The target is adenosylhomocysteine nucleosidase from Anaerofustis.

Target sequence: MIGIIASMDEELYLIKKEMKDLKEEDIKGSRYFIGNIDDKKVVAVKCLTGKVAMACTAQKLIDNFAPDLLINCGVAGGLKTGIEVGDVVLSTKTVQSDMDVTQLGYEVGCVPDIDVTYFVQNKAFNEIAEDIKYDFDFGVYFGNILTADKFVSNNKDKEYLIKTFDGYCTDMETASLAQVCHINDISFAGIRGISDSADEGASTDFKENLRKASDNCAKLLIAVLKKM

Starting nanobody, numbered sequentially along the chain: QLQLVESGGGLVQPGGSLRLSCEASGFIVGEKNNGWYRQAPGKQRELVAFILSFGKPAYADSVKGRFTISRDNAKNTVYLQMNSLRPEDTAIYYCATEIYDGDIEDPDHLYWGKGTPVTVSS

A model of the two together, with the target as the first chain:
Amino acid sequence: MIGIIASMDEELYLIKKEMKDLKEEDIKGSRYFIGNIDDKKVVAVKCLTGKVAMACTAQKLIDNFAPDLLINCGVAGGLKTGIEVGDVVLSTKTVQSDMDVTQLGYEVGCVPDIDVTYFVQNKAFNEIAEDIKYDFDFGVYFGNILTADKFVSNNKDKEYLIKTFDGYCTDMETASLAQVCHINDISFAGIRGISDSADEGASTDFKENLRKASDNCAKLLIAVLKKM
Amino acid sequence: QLQLVESGGGLVQPGGSLRLSCEASGFIVGEKNNGWYRQAPGKQRELVAFILSFGKPAYADSVKGRFTISRDNAKNTVYLQMNSLRPEDTAIYYCATEIYDGDIEDPDHLYWGKGTPVTVSS
């Protein structure tokens, strides 16, 4: 069983449209969408913003459905030069970029009790994505996804993240999912459509950029699922 | 039942201010992306301001620095504070929310309020 946690309503909508034998279940205030994409059994749910929301959503999905793989699809701010709005980043690894226990001798981003800085994404998922990456009219990148309970919107923060973590993009959920999966010994995959440049510039097309990012993220995710 | 009810429109002099309200029923505004659009006579409806479910706002260039979108989740209400109003801001203002459920026929998945008129004239 594959669990999918959508950060945006549009991604959830697009995933639901691909599901056959779709049914809905309400369990303790969460609405789950259960069905099949090709011959693969899928459970999908919407996640609200931030690390706590993702952690709760991921753990509830694990407890109720026992998935073999958890995937998060959502949007992110681009960091690395050359990544444009509408491009998609898959994590090679992901980090809690705002975790700072350095006063106790840990490197920045290290979660002390589990002694992990970078959570490594499922390689089989990325191998399939690599095989199909040129089938799209947007760029597909593989790199570090940086997660914090902060919306990154200025050049100083962007430069710090690139320098410190070699970040490809920044979001608010992926590493939270990865940490929950680490604790539960479950594989994860993080995939992010780029909606903005994580800097001080305001996009005049912000809404259209967000839609483009969500659509492209869902397109790549669905294409990978069909080849698994 | 989904419902969006706008209020707060009216006649105002140039340089004046208005605060539009959009009270929602049938969904939680804080879980959705919300927007204000406007349509002047003989023109297409245009996006004025937009706020994401996690609270990031965006504005059309013509209103940046003058208009502020916000919401109050306790009242399930979205606001548009309009300052330094100009005659060219005269339009019917519509609240809209992105809804991906049910029988929403809008190609952009927008559920619309009925609108509230704003007139800016001396």

All structures and binding effects here are model predictions, and experiments might show something different.

Round 1 swaps F to Y at position 50, in the binder's CDR2. With this swap installed, the design is predicted to be an inferior binder to the start. F50 lies against target K207, whereas the variant has no reliable pose. The added hydroxyl may be hard to accommodate where a plain ring fits. The start remains the incumbent.

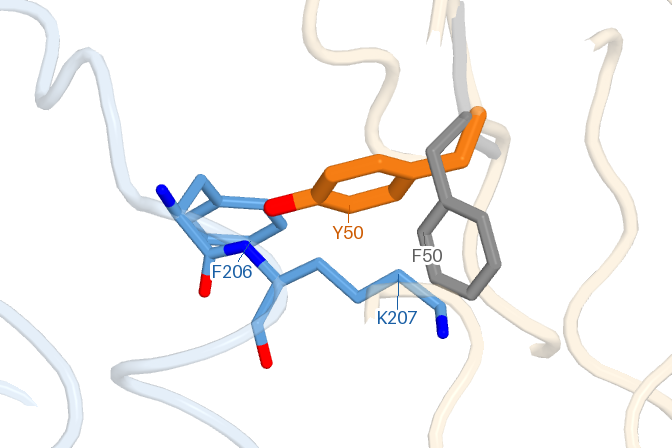
F to Y at position 50, overlaid on the earlier pose near target F206 and K207, with the old side chain gray, the new one orange and target residues blue. Only one of the repeated predictions is pictured each time, with dashes for its possible hydrogen bonds; the text follows the consensus of the predictions, so the two can differ.

Round 2 swaps Y to T at position 100, in CDR3. This makes predicted binding weaker. The tyrosine rests on target D9, E10 and Y13 and hydrogen-bonds to E10. The variant cannot be placed with confidence, but a short, branched threonine probably cannot cover that stretch of helix. Y100 stays.

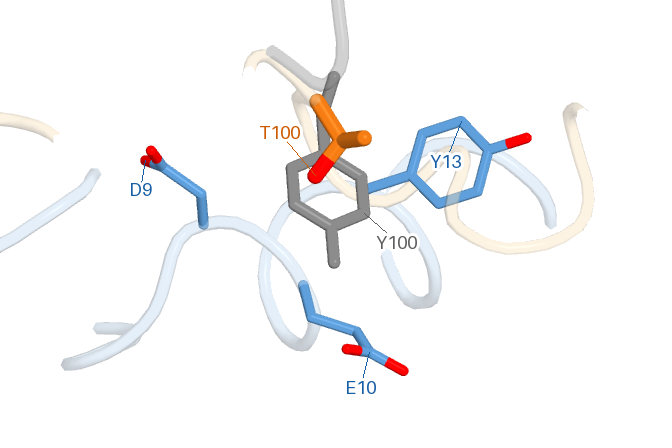
Y to T at position 100, overlaid on the earlier pose beside target D9, E10 and Y13.

Round 3 makes two CDR2 swaps, F to K at position 50 and K to N at position 56. By the model's reckoning, the variant is a weaker binder than the incumbent. No dependable pose emerges. Lysine at 50 could bring a like charge near target K207, while asparagine may be too short to lie along target F151 and F206 as K56 does. Neither swap is kept.

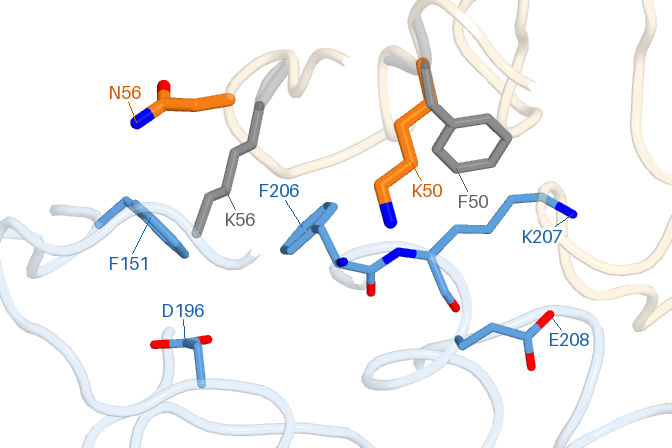
K to N at position 56 and F to K at position 50, overlaid on the earlier pose near target F151, F206 and K207.

Round 4 swaps Y to F at position 100 and G to D at position 102, both in CDR3. What the pair does, basically, is boost predicted binding. F100 gives up the hydrogen bond to target E10 but still covers D9, E10 and Y13. Where glycine had no steady contact, D102 hydrogen-bonds to target Y13 and forms a salt bridge with target K17. These new links plausibly explain the gain, though the swaps are not tested separately. This variant becomes the incumbent.

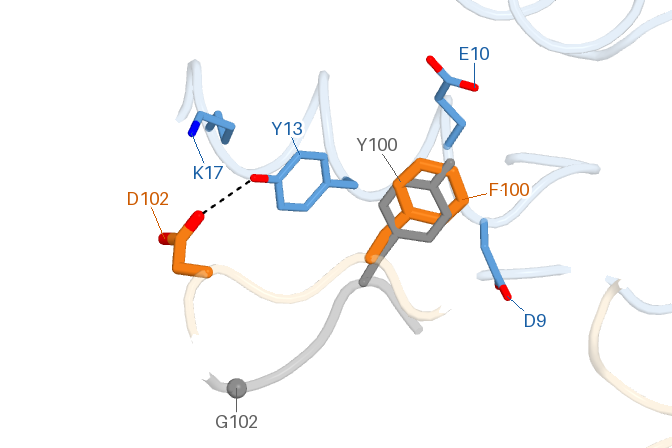
Y to F at position 100 and G to D at position 102, with target D9, E10, Y13 and K17.

Round 5 swaps K to Y at position 32, in CDR1, and L to A at position 52, in CDR2. With both installed, the design is expected to be a superior binder. Position 32 trades a salt bridge with target D9 for a light touch, and A52 only grazes target F206 and L210, where leucine packed. However, binder F50 now reaches L210, and binder F54 reaches both F206 and L210. A smaller residue at 52 may let the neighbouring rings settle onto this hydrophobic patch. Both swaps carry forward.

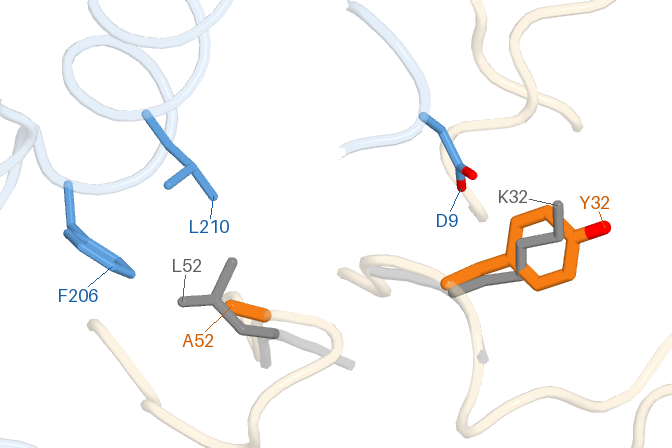
L to A at position 52 and K to Y at position 32, with target D9, F206 and L210.

Round 6 swaps F to R at position 100. This makes modelled binding much weaker. In the incumbent, the ring sits against target D9, E10, Y13 and R211. Arginine forms a salt bridge with E10 but loses that packing and brings its positive charge close to R211. Binder E98 and D108 lose their bonds to R211, and binder D102 its hydrogen bond to Y13. New contacts from binder Y37, F54 and K56 apparently cannot compensate, and F100 stays.

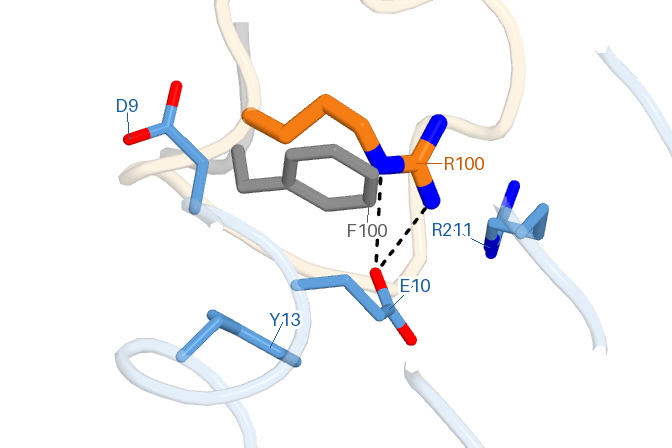
F to R at position 100, with target D9, E10, Y13 and R211.

Round 7 swaps P to A at position 57, in CDR2. The model rates this variant a stronger binder than the incumbent. Neither residue makes steady contact with the target, so the contacts do not explain the gain. Removing proline might relax the backbone between binder K56 and A58, which both meet target F206. The variant takes over as incumbent.

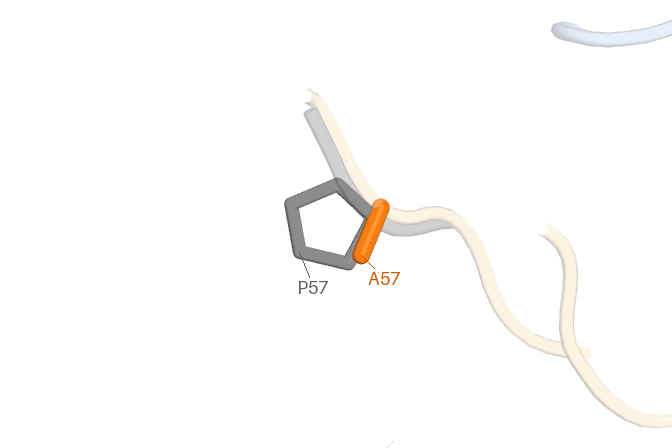
P to A at position 57, with no target residue near enough to draw.

Round 8 swaps S to G at position 53, in CDR2, and L to N at position 110, in CDR3. Their net effect is to reduce predicted binding. S53 brushes target M8, and L110 brushes target K207 and R211; neither replacement holds a contact. Binder F54 also comes off M8, and binder F100 loses a backbone hydrogen bond to target D9. These peripheral positions may help support the main contacts, and the incumbent stands.

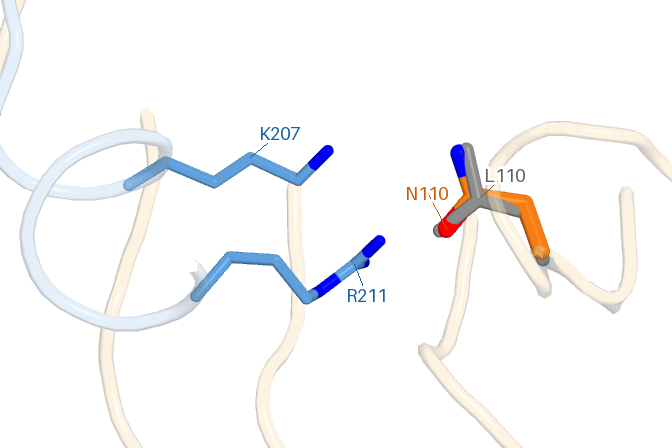
L to N at position 110, with target K207 and R211.

Round 9 swaps E to Y at position 98 and D to Y at position 101, both in CDR3. With these installed, the design is predicted to be a far inferior binder. Y98 leans on target K207, giving up the glutamate's salt bridge with target R211, and Y101 loses the aspartate's faint contact with target Y13. Binder D102 also lets go of target Y13 and K17. Lost charge pairing is a likely cost, and both swaps are dropped.

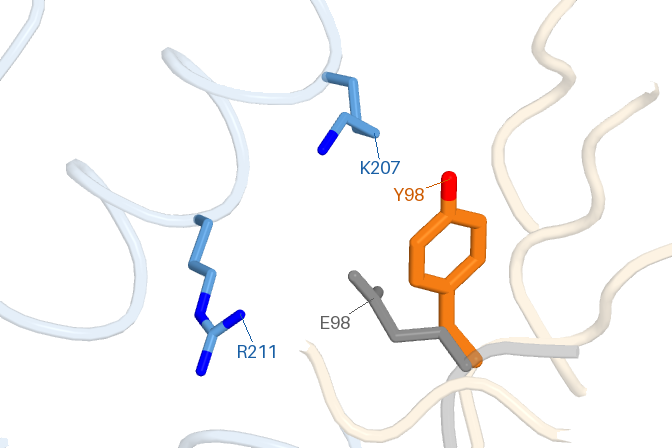
E to Y at position 98, with target K207 and R211.

Round 10 swaps K to H at position 56, in CDR2, and I to Y at position 99, in CDR3. Together they make computed binding much weaker. H56 still meets target F151 and F206, while Y99 loses isoleucine's slight touch on target D9. Binder F100 loses its backbone bond to D9, and binder D102 loses its links to target Y13 and K17, ending up near the like charge of target E24. This suggests a displaced CDR3, though either swap could contribute. Neither is kept.

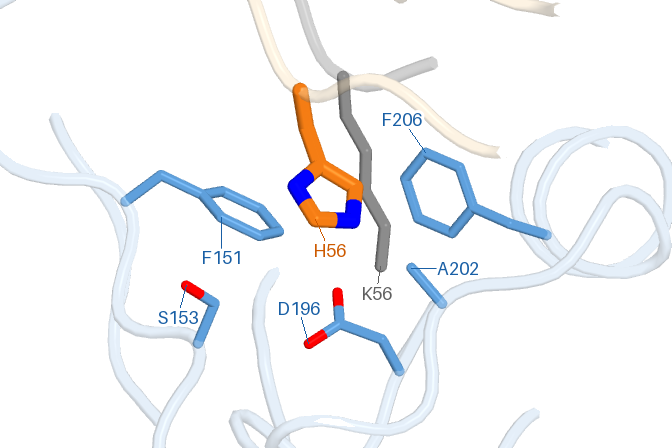
K to H at position 56, with target F151, D196 and F206 among the residues drawn.

Round 11 swaps A back to L at position 52 and D to W at position 102. By the model's reckoning, this is a far weaker binder than the incumbent, and its pose is uncertain. Tryptophan cannot reproduce the aspartate's salt bridge with target K17, and leucine may crowd the spot where A52 meets target F206. The incumbent keeps A52 and D102.

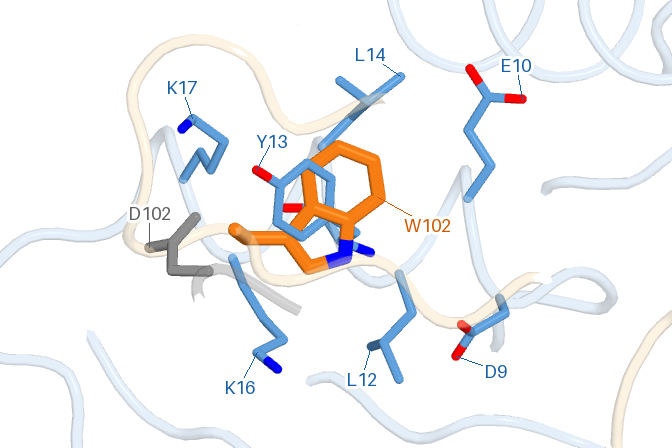
D to W at position 102, overlaid on the earlier pose near target Y13, K16 and K17.

Round 12 swaps H to G at position 109, in CDR3. What this does is sharply reduce predicted binding. Histidine rests against target Y13, and glycine has no side chain to take its place. The backbone bond from binder F100 to target D9 and the salt bridge from binder D102 to target K17 go too. H109 therefore seems to brace the loop as well as touch the target, and it stays.

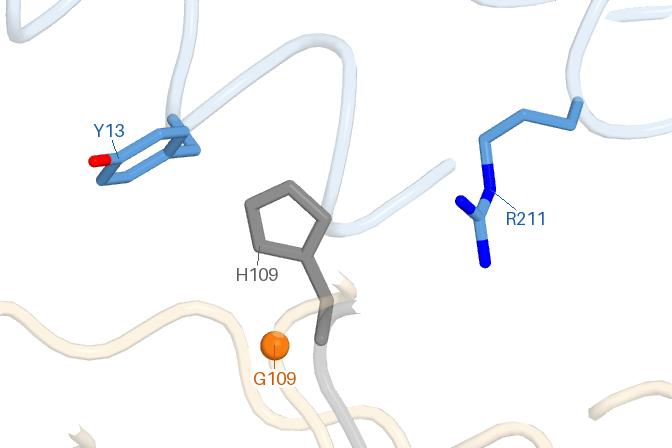
H to G at position 109, with target Y13 and R211.

Round 13 swaps Y to K at position 59, in CDR2, and D to S at position 108, in CDR3. With the pair in place, the design is expected to be a greatly inferior binder. Y59 skims target T204, and K59 skims A202 and S203 as well. S108 still hydrogen-bonds to target R211, where D108 had a backbone bond. The cost may lie elsewhere: binder Y32 loses its packing and binder F100 its backbone bond at target D9, and binder D102 its hydrogen bond to target Y13. Despite new contacts, including a salt bridge from D102 to target K16, the incumbent holds.

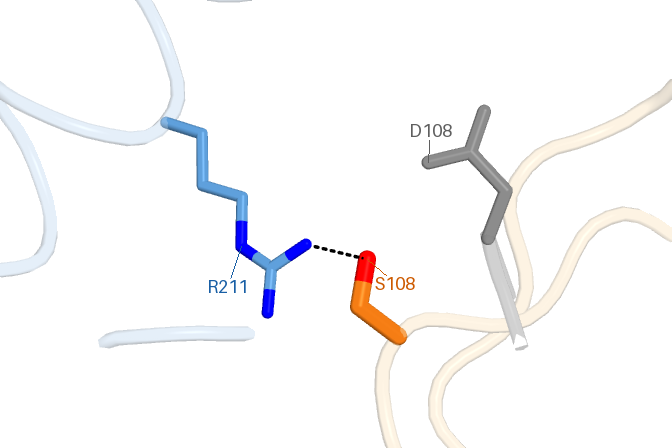
D to S at position 108 beside target R211, with the old binder overlaid on the new pose.

Round 14 swaps S to L at position 53 and H to Y at position 109. The two make predicted binding weaker. L53 presses against target M8, which serine only brushed, and Y109 keeps the packing against target Y13 while adding a hydrogen bond to it. The contacts look richer and do not account for the result. Both swaps are set aside.

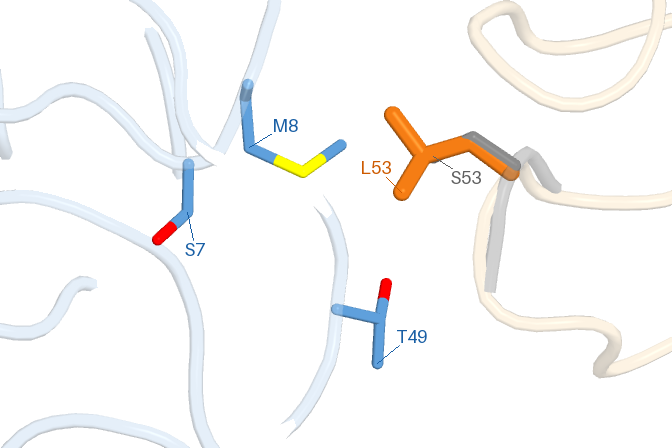
S to L at position 53, with target S7, M8 and T49.

Round 15 swaps F to Q at position 50 and F to R at position 100. The model judges the variant a much weaker binder than the incumbent and finds no convincing pose. F50 covers target F206, K207 and L210, and F100 covers target D9, E10 and Y13. Polar replacements probably undermine packing on both helices at once, consistent with the earlier result for R100 alone. Both rings stay.

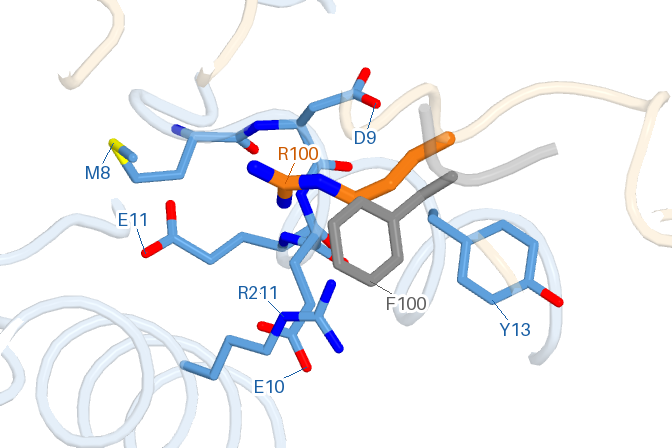
F to R at position 100, overlaid on the earlier pose near target D9, E10, Y13 and R211.

Round 16 swaps F to S at position 54, in CDR2, and E to Y at position 98. Basically, they reduce modelled binding by a wide margin. F54 spans target M8, T49, F151, F206 and L210, whereas serine scarcely reaches T49. Y98 again exchanges the salt bridge with target R211 for packing against target K207, and binder D108 loses its backbone bond to R211. Both the hydrophobic and the polar losses may matter, and the incumbent is unchanged.

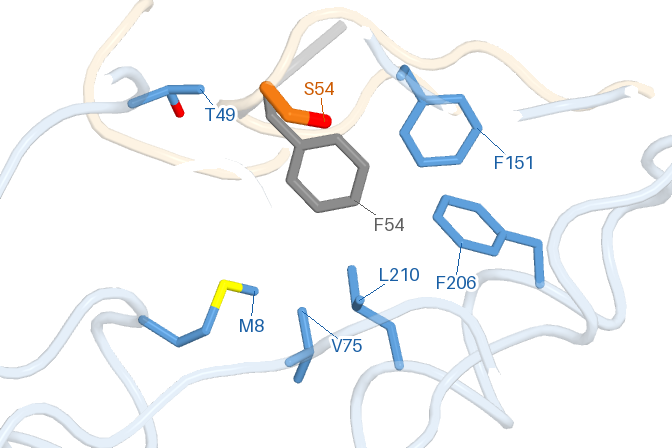
F to S at position 54, with target M8, T49, V75, F151, F206 and L210.

The best design overall is the round 7 variant, carrying Y32, A52, A57, F100 and D102. It is predicted to bind far better than the start, with moderate confidence in the modelled interface.

Final sequence: QLQLVESGGGLVQPGGSLRLSCEASGFIVGEYNNGWYRQAPGKQRELVAFIASFGKAAYADSVKGRFTISRDNAKNTVYLQMNSLRPEDTAIYYCATEIFDDDIEDPDHLYWGKGTPVTVSS

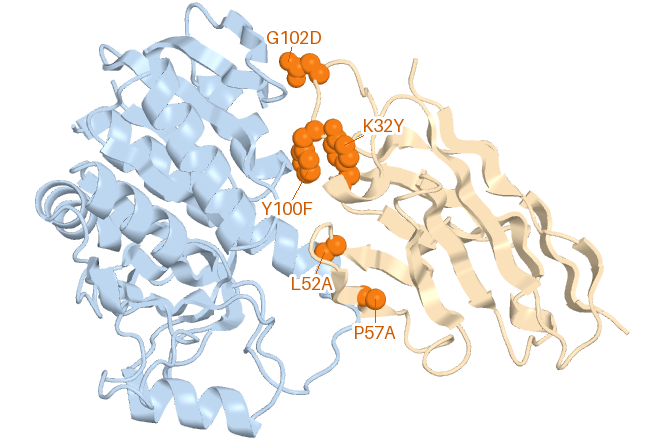
The whole final complex, with the target pale blue, the binder pale orange and side chains that differ from the start as orange spheres.

The predictions favor a binder that lays aromatic rings on two parts of this target. In CDR2, F50 and F54 cover the helix bearing target F206 and L210, with F54 extending to target M8, T49 and F151. Binder K56 and A58 add packing at F206. Alanine is preferred to proline at 57, and a small residue at 52 is favored in combination with Y32. In CDR3, F100 covers target D9, E10 and Y13, with binder H109 also against Y13. Acidic side chains suit the basic residues nearby: binder E98 pairs with target R211, and binder D102 with target K17.

The predictions disfavor polar replacements for binder F50, threonine or arginine at 100, and glycine at 109. Variants that shrink F54 or put bulky aromatics at 98 or 102 also fare much worse, although each carries a second swap. An added contact is not enough on its own, and the favored designs are those that keep the aromatic packing and the CDR3 polar links intact together.